The target is ribonuclease VapC from Cytophagales, possibly a single domain of the full protein.

Target sequence: MEPILVDTTIWIDWFNGIDNPQTSRVAAYIIGNYPIWVPPVVVQETLQGIRDDKQYDVVRSSLLALNLFQFDAFTTAIGAADLYRSLRKKGVTIRKANDCLIAQYALQADMTLLHNDSDFELIASQLPLKASRS

The binder is a helical minibinder of 73 residues.

Starting sequence: MKKKKKDEEYLKFFLERVSEEDKKEAKDYYEELISEAETTKDPEEKKRLHKLIFGLYYYARKGEFREFLKKLQ

In silico complex, binder last:
Amino acid sequence: MEPILVDTTIWIDWFNGIDNPQTSRVAAYIIGNYPIWVPPVVVQETLQGIRDDKQYDVVRSSLLALNLFQFDAFTTAIGAADLYRSLRKKGVTIRKANDCLIAQYALQADMTLLHNDSDFELIASQLPLKASRS
Amino acid sequence: MKKKKKDEEYLKFFLERVSEEDKKEAKDYYEELISEAETTKDPEEKKRLHKLIFGLYYYARKGEFREFLKKLQ
């Protein structure tokens, strides 16, 4: 199966044991040993919301066992800013800055982004982002 | 001593929704996966073992430990 980048909200659902189409696809990837990729921003967003120290340690270890993007941080940040500016010129405003950064990782890798956020569908309507809700 | 207590508290959290009759098997499987992941020298096998730990976490938290085992068959 093709490599996927999994958005933060799906990891949050995963670690809470919530069953939905996105966590079901993650489960299929885990069982089938198919490649899941994680950018640094998703690691930060997922971990910073965890208050219990034991849960934090487990989630950190689990995320770091996946495939970690090694793109240059400054090149990628500039690309994310260019992405945001390009969308604004088309009349599309993405309210969460990190959504453009996540989309930039997916675009740079030509990788499917698994998500459940209308912002990514908006980006995919204007740019060649491979966005999937399932 | 402090490490042992942390491990026991983590395991209680991890197994919270696992049935009482399955808790020992789930704990033993978790410990086996951790031990194998720590000792393997093959990077691809190490990734696979960590993915199994990742799956065990999800299915245990979901209350579906037995379903997880069936999917590995």

The site on the target is a hydrophobic patch formed by Trp11, Trp14, Phe15, Ile30 and Leu66. It is bordered by the Gly17–Asp19 loop, the Asn33–Pro35 loop and a helix carrying Lys54, Gln55, Val58 and Ser62. The binder faces it mainly with helix 3.

All structures and effects here come from computation, and none has been measured in an experiment. Each trial is compared with the parent sequence, the best design up to that point.

## Trial 1: p.Phe14Tyr + p.Phe54Met

Binder Phe14, in helix 1, has no stable target contact, while Phe54, in helix 3, lies against target Trp11, Phe15, Ile30, Ser62 and Leu66. The pair of changes is predicted to improve binding and is carried forward. Tyr14 also stays free of the target, and Met54 covers much the same patch, exchanging target Phe15 for Trp14. Flexible methionine may fit here more easily than a rigid ring, although its effect is not isolated.

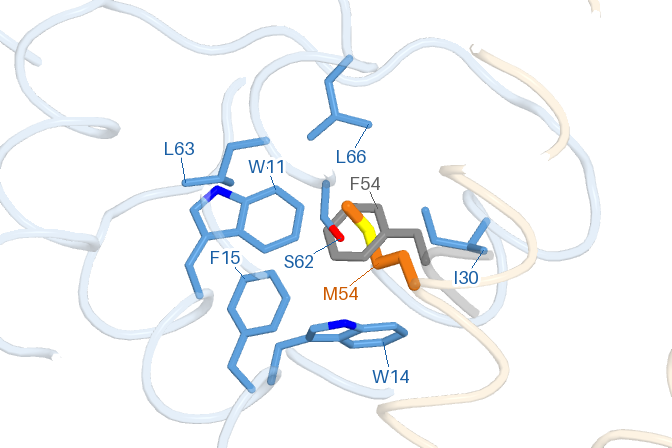
Close-up of p.Phe54Met, with the old side chain gray, the new one orange, and target Trp11, Trp14, Phe15, Ile30 and Leu66 blue. Dashes in these pictures mark polar contacts in a single prediction; the description keeps to bonds found in a majority of the models.

## Trial 2: p.Tyr57Gly + p.Tyr58Leu

In binder helix 3, Tyr57 rests on target Phe15 and Val58, and Tyr58 meets target Trp14 and Gly17 and hydrogen-bonds to Thr23. The variant scores far below the parent sequence and is dropped. It cannot be placed reliably on the target. Losing both rings probably removes useful surface, and glycine may loosen the helix.

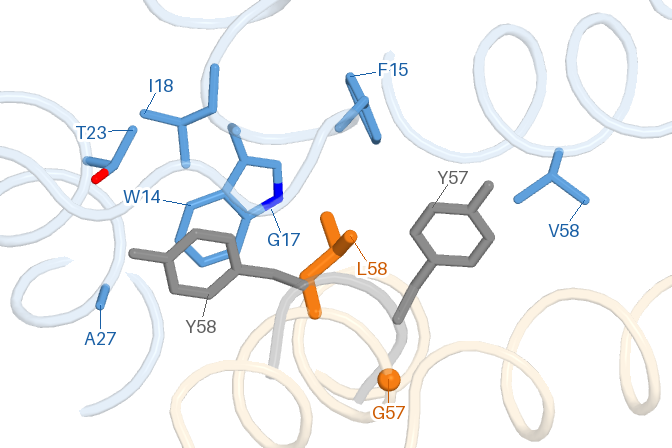
The changes p.Tyr57Gly + p.Tyr58Leu beside target Trp14, Phe15, Gly17, Thr23 and Val58.

## Trial 3: p.Tyr10His + p.Tyr30Leu

Binder Tyr10, in helix 1, lies against target Lys54 and Val58, and Tyr30, in helix 2, grazes that same valine. The predicted effect is negative, so neither change is kept. Neither new residue holds a steady contact. The lost packing on the target helix may outweigh the hydrogen bonds gained elsewhere, to target Trp14 and Phe15.

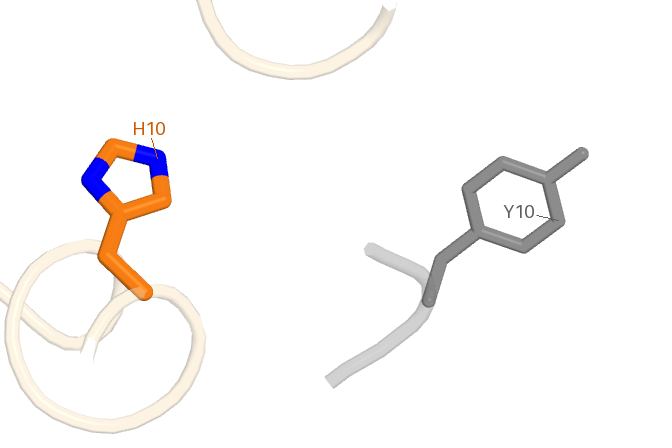
The change p.Tyr10His, with the old binder laid onto the new pose and no target residue near enough to draw.

## Trial 4: p.Lys47Val + p.Phe68Ile

Binder Lys47, in helix 3, brushes target Ala65, and Phe68, in helix 4, covers target Ile31. This variant ranks far worse and is discarded. Its binding mode is too uncertain for contacts to be read. Both replacements are β-branched, which may strain their helices.

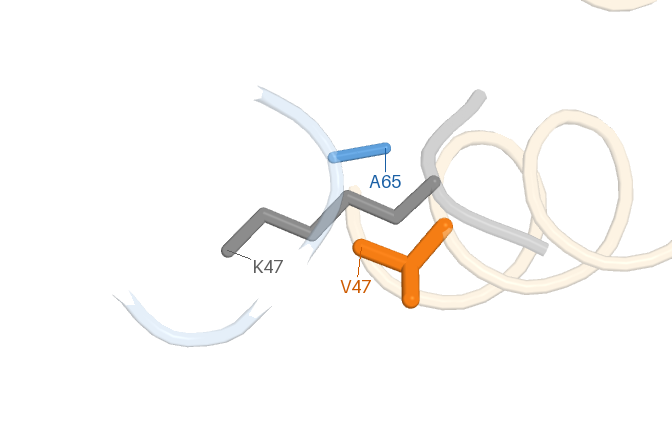
The change p.Lys47Val next to target Ala65.

## Trial 5: p.Phe13Tyr + p.Tyr30Asn

Binder Phe13, in helix 1, contacts target Gln55, while binder Tyr30 only just reaches target Val58. The pair is predicted to impair binding severely and is not retained. No dependable pose emerges, so contacts offer no explanation. A small polar residue at position 30 could disturb the binder's own packing.

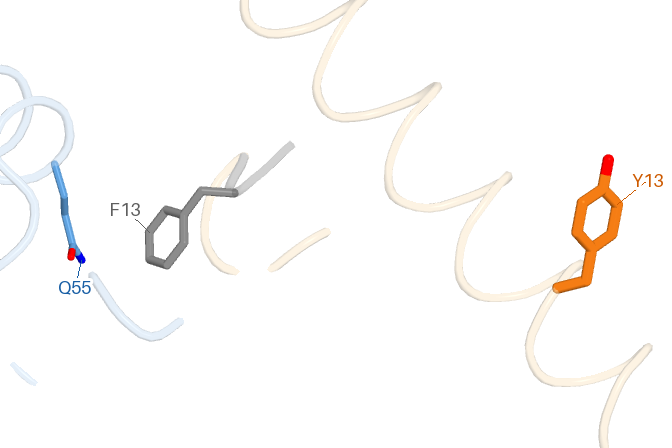
The change p.Phe13Tyr near target Gln55, with the variant laid onto the earlier design's pose.

## Trial 6: p.Tyr30Phe + p.Tyr58Pro

Binder Tyr30 skims target Val58, and binder Tyr58 engages target Trp14, Gly17 and Thr23. The variant is predicted to bind more weakly, and the parent sequence stays. The binder shifts, Phe30 has no lasting contact, and Pro58 keeps only target Trp14. Proline cannot supply the hydrogen bond to target Thr23 and probably distorts helix 3.

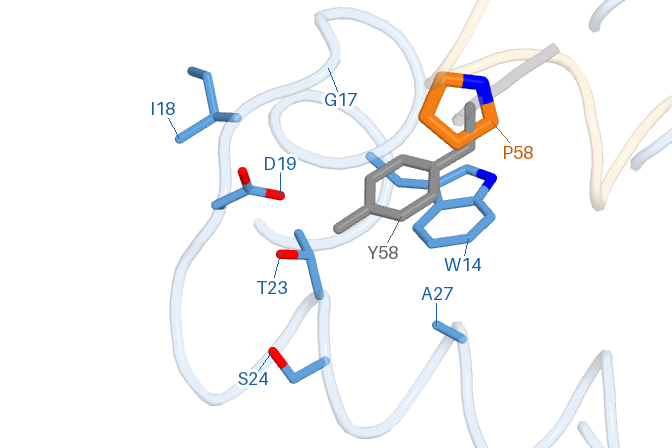
The change p.Tyr58Pro among target Trp14, Gly17, Ile18 and Thr23.

## Trial 7: p.Tyr59His

Binder Tyr59, in helix 3, sits against target Ala27. This single change has a strongly negative predicted effect and is rejected. The model no longer settles on a trustworthy complex. Smaller and more polar, histidine may cover this nonpolar spot poorly or give the binder's fold less support.

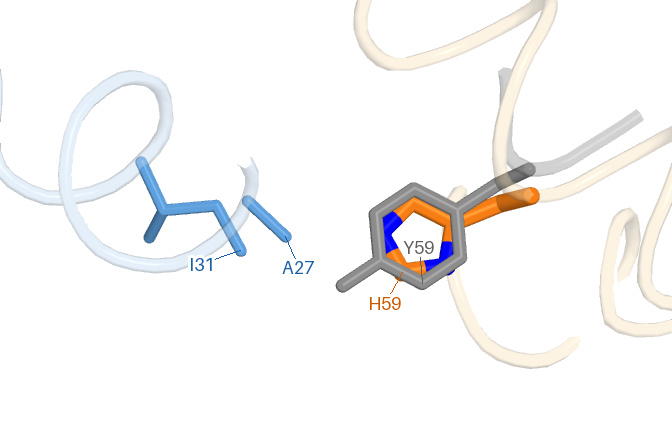
The change p.Tyr59His beside target Ala27 and Ile31.

## Trial 8: p.Arg61Gln

Binder Arg61, in helix 3, makes only glancing contact with target Phe15, Asn16 and Gly17. The variant scores far above the parent sequence and replaces it. Gln61 hydrogen-bonds to the backbone of target Phe15 and rests on Gly17. Binder Tyr58 gains a bond to the target Ile18 backbone, although binder Lys62 loses its salt bridge to target Asp19. The shorter, neutral amide seems well matched to this exposed stretch of backbone.

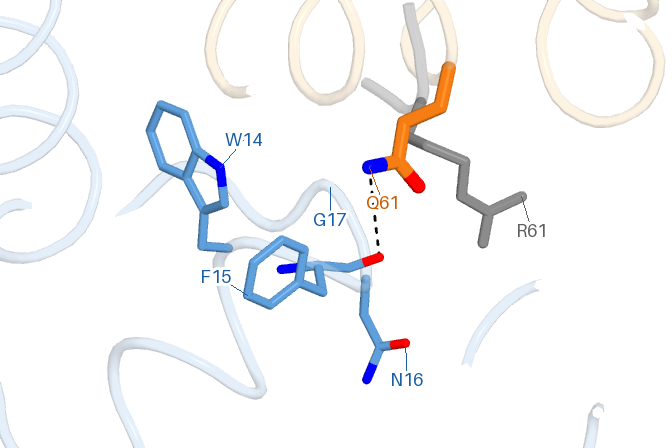
The change p.Arg61Gln with target Trp14, Phe15, Asn16 and Gly17.

## Trial 9: p.Lys51Trp

Binder Lys51, in helix 3, runs along target Ile30 and Leu66 and hydrogen-bonds to Asn33 and the Tyr34 backbone. With tryptophan, the design is predicted to bind much more weakly and is set aside. Its placement is unreliable. The bulky indole probably cannot follow lysine's narrow path to the loop.

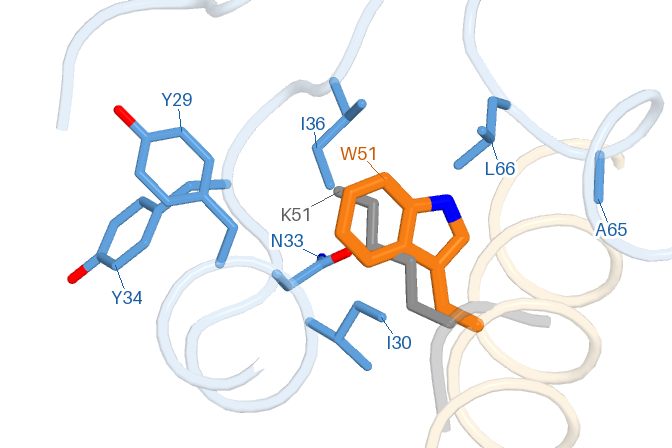
The change p.Lys51Trp among target Ile30, Asn33, Tyr34 and Leu66.

## Trial 10: p.Lys6Glu + p.Tyr58Ser

Binder Lys6, in helix 1, forms a salt bridge with target Asp57. Binder Tyr58 lies on target Trp14, Gly17 and Ile18, bonding to the Ile18 backbone and Thr23. The pair ranks far worse and is dropped. The binder moves, leaving Glu6 faintly touching target Phe71 and Ser58 grazing target Ala65. Charge repulsion and the missing ring could both contribute.

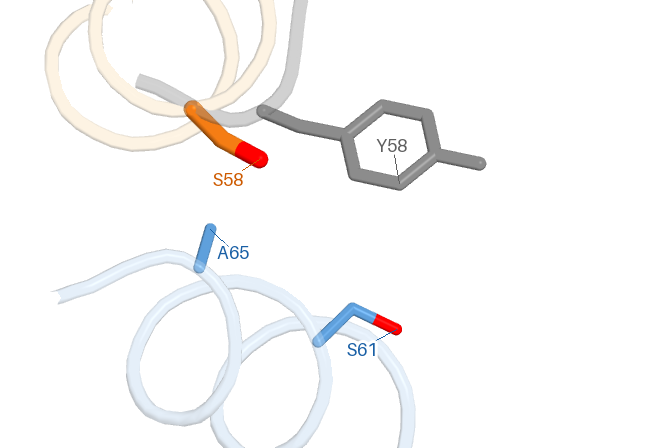
The change p.Tyr58Ser near target Ser61 and Ala65, with the old binder laid onto the new pose.

## Trial 11: p.Lys6Asn + p.Tyr57Gln

Binder Lys6 pairs with target Asp57, and binder Tyr57 leans on target Phe15 and Val58. The predicted effect is positive, and both changes enter the parent sequence. Asn6 gives up the salt bridge, but binder Asp7 forms one with target Lys54. Gln57 stays against target Phe15 and adds a hydrogen bond to its backbone. Either new interaction may explain the gain, and position 57 appears not to need a ring.

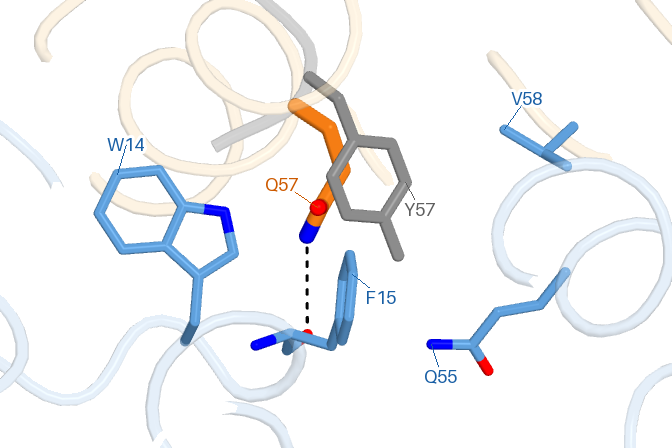
The change p.Tyr57Gln with target Trp14, Phe15, Gln55 and Val58.

## Trial 12: p.Tyr14Ile + p.Lys62Arg

Binder Tyr14 now hydrogen-bonds to target Gln55, while binder Lys62, in helix 3, touches target Gly17 and again pairs with Asp19. The variant is predicted to bind more tightly and becomes the parent sequence. Ile14 makes no steady target contact. Arg62 keeps the salt bridge and adds a bond to the target Gly17 backbone, and binder Gln57 bonds to the target Trp14 backbone. Arginine's broad guanidinium group may help by serving two partners at once, though Ile14 could also contribute.

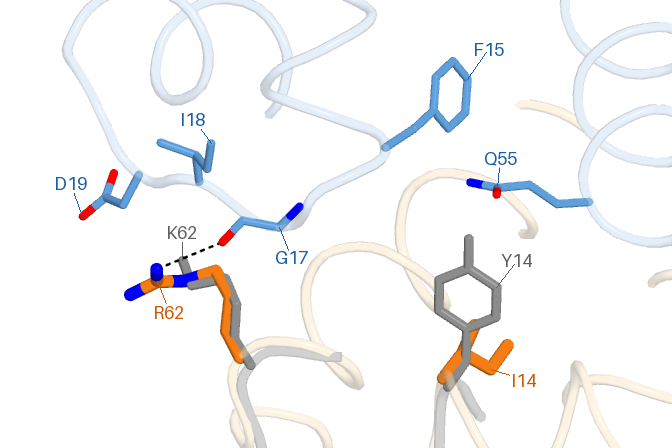
The changes p.Tyr14Ile + p.Lys62Arg with target Phe15, Gly17, Asp19 and Gln55.

## Trial 13: p.Ile14Tyr + p.Asp28Lys

Neither binder Ile14 nor Asp28, in helix 2, touches the target consistently. The variant scores below the parent sequence and is not kept. Tyr14 regains its bond to target Gln55 and Lys28 stays clear, but binder Gln57 loses its bond to target Trp14. Tyrosine may subtly reseat helix 3, or the charge reversal may affect the fold; the contacts do not settle which.

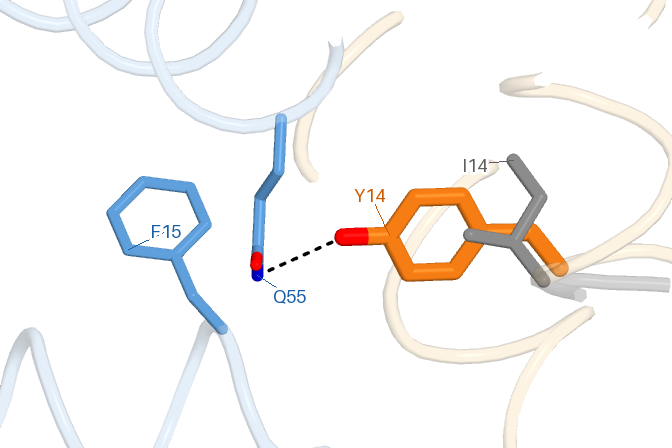
The change p.Ile14Tyr near target Phe15 and Gln55.

## Trial 14: p.Tyr10Val + p.Lys51Arg

Binder Tyr10 rests on target Lys54 and Gln55, and binder Lys51 crosses target Ile30 and Leu66 to bond with Asn33 and the Tyr34 backbone. Together the changes are predicted to impair binding and are discarded. Val10 meets target Val58 instead, and Arg51 lacks the bond to target Tyr34. Binder His50 also loses target Ser61 and Ser62, which suggests a poorer fit along that target helix.

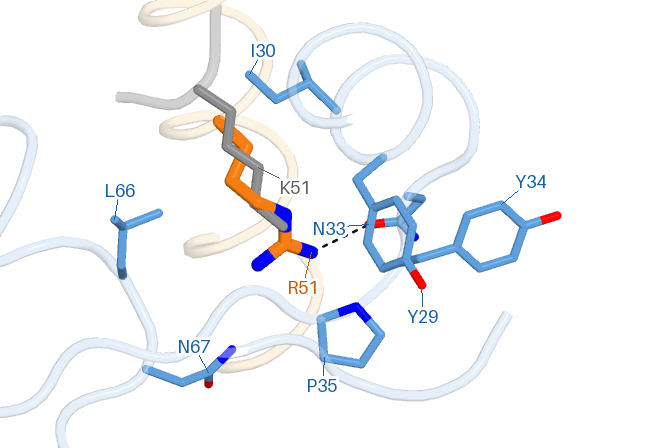
The change p.Lys51Arg among target Ile30, Asn33, Tyr34 and Leu66.

## Trial 15: p.Tyr10Leu + p.Met54Phe

Binder Tyr10 contacts target Lys54 and Gln55, while binder Met54 nestles among target Trp11, Trp14, Phe15, Ser62 and Leu66, its backbone bonded to Trp14. The variant ranks far worse, leaving the parent sequence unchanged. Leu10 moves to target Val58, and binder His50 again loses both target serines. Phe54 adds target Ile30 and Leu63 but forfeits the backbone bond. Despite its wider reach, the ring may seat helix 3 less well, although the change at position 10 could share responsibility.

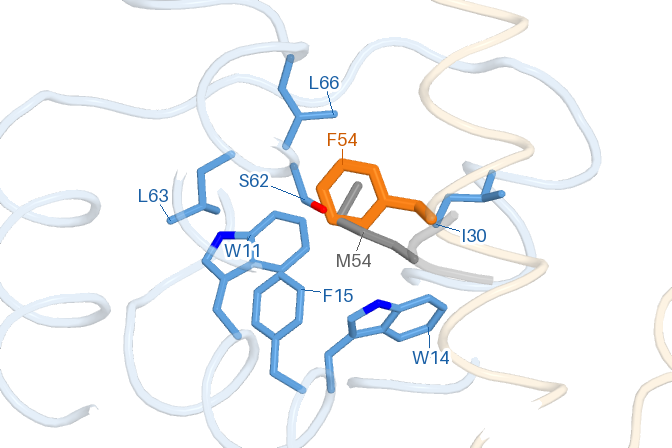
The change p.Met54Phe among target Trp11, Trp14, Phe15, Ile30, Leu63 and Leu66.

## Trial 16: p.Lys24Glu + p.Tyr58His

Binder Lys24, in helix 2, has no regular target contact. Binder Tyr58 spans target Trp14, Gly17, Ile18 and Thr23, hydrogen-bonding to the last two. The predicted effect is about neutral, and the parent sequence stands. Glu24 remains off the interface, while His58 covers the same residues as tyrosine and bonds to the target Trp14 backbone instead. Another polar aromatic ring can apparently fill this role.

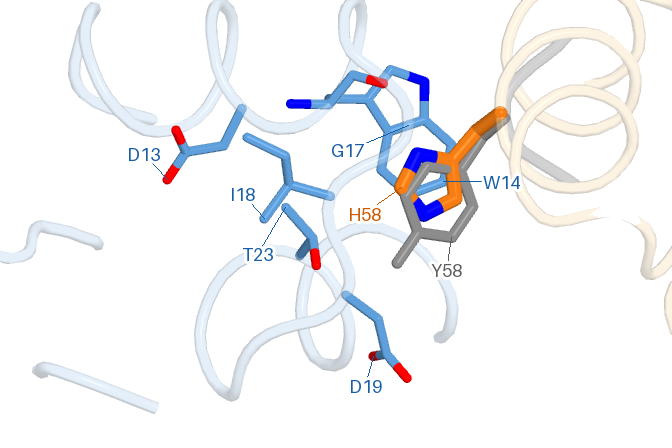
The change p.Tyr58His beside target Trp14, Gly17, Ile18 and Thr23.

## Trial 17: p.Lys51Arg + p.Tyr58His

Binder Lys51 bonds to target Asn33 and Tyr34, and binder Tyr58 to target Ile18 and Thr23. The variant scores roughly level with the parent sequence and is not adopted. Arg51 leaves target Ile30 and Leu66 but bonds to Asn33 and the backbones of Tyr29 and Tyr34. His58 again bonds to target Trp14, while binder Lys47 loses target Leu66 and Asn67. Gains and losses seem to cancel, hinting that p.Tyr10Val is the costlier change in trial 14.

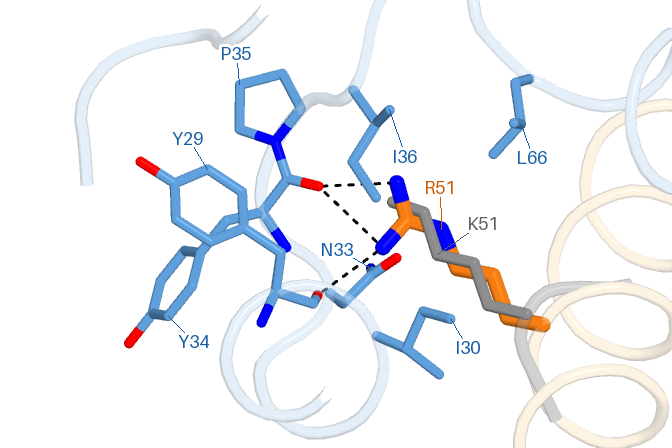
The change p.Lys51Arg with target Tyr29, Ile30, Asn33 and Tyr34.

## Trial 18: p.Tyr10Gln + p.Lys51His

Binder Tyr10 lies on target Lys54 and Gln55, and binder Lys51 reaches target Ile30, Asn33, Tyr34 and Leu66. This design is predicted to bind more weakly and is dropped. Gln10 switches to target Val58 and Ser61, and binder His50 loses its serine contacts. His51 retains target Ile30 and Asn33 but seems too short to reach the Tyr34 backbone. Either change could account for the decline.

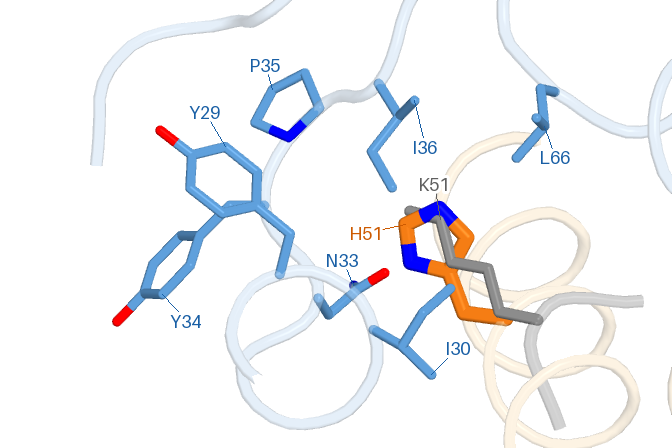
The change p.Lys51His among target Ile30, Asn33, Tyr34 and Leu66.

## The resulting design

The best design is that of trial 12, which ranks far better than the start and has a confidently predicted interface. Relative to the start, it carries p.Lys6Asn + p.Phe14Ile + p.Phe54Met + p.Tyr57Gln + p.Arg61Gln + p.Lys62Arg.

Final sequence: MKKKKNDEEYLKFILERVSEEDKKEAKDYYEELISEAETTKDPEEKKRLHKLIMGLQYYAQRGEFREFLKKLQ

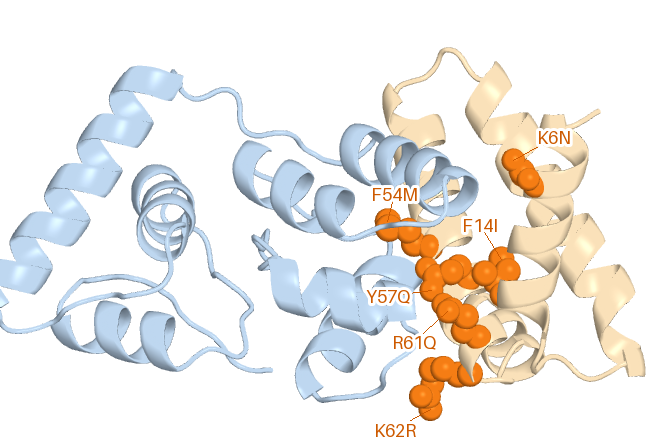
The whole final complex, with the target pale blue, the binder pale orange and the side chains that differ from the start as orange spheres.

## What the predictions favor

The predictions favor a binder whose helix 3 places a flexible hydrophobic residue, Met54, on the target's aromatic patch and offers hydrogen bonds to the exposed target backbone from Trp14 to Ile18. Glutamine at binder position 61 is the only improvement isolated by a single change. Binder Met54, Gln57 and Arg62, which pairs with target Asp19, are each supported only alongside another change.

Binder position 58 suits a ring that can hydrogen-bond, either tyrosine or histidine, whereas position 59 prefers tyrosine over histidine. Position 51 suits a long, positive side chain, lysine or possibly arginine, reaching target Asn33 and Tyr34. At the edges, binder Asp7, Tyr10 and His50 line the target helix carrying Lys54, binder Lys47 bonds to target Asn67, and binder Phe68 and Lys71 cover target Ile31.

The predictions most clearly disfavor tryptophan at binder position 51 and histidine at 59. On the weaker evidence of paired changes, they also argue against replacing Tyr10, removing the aromatic ring at 58, putting glycine or proline in helix 3, and using β-branched residues at 47 and 68.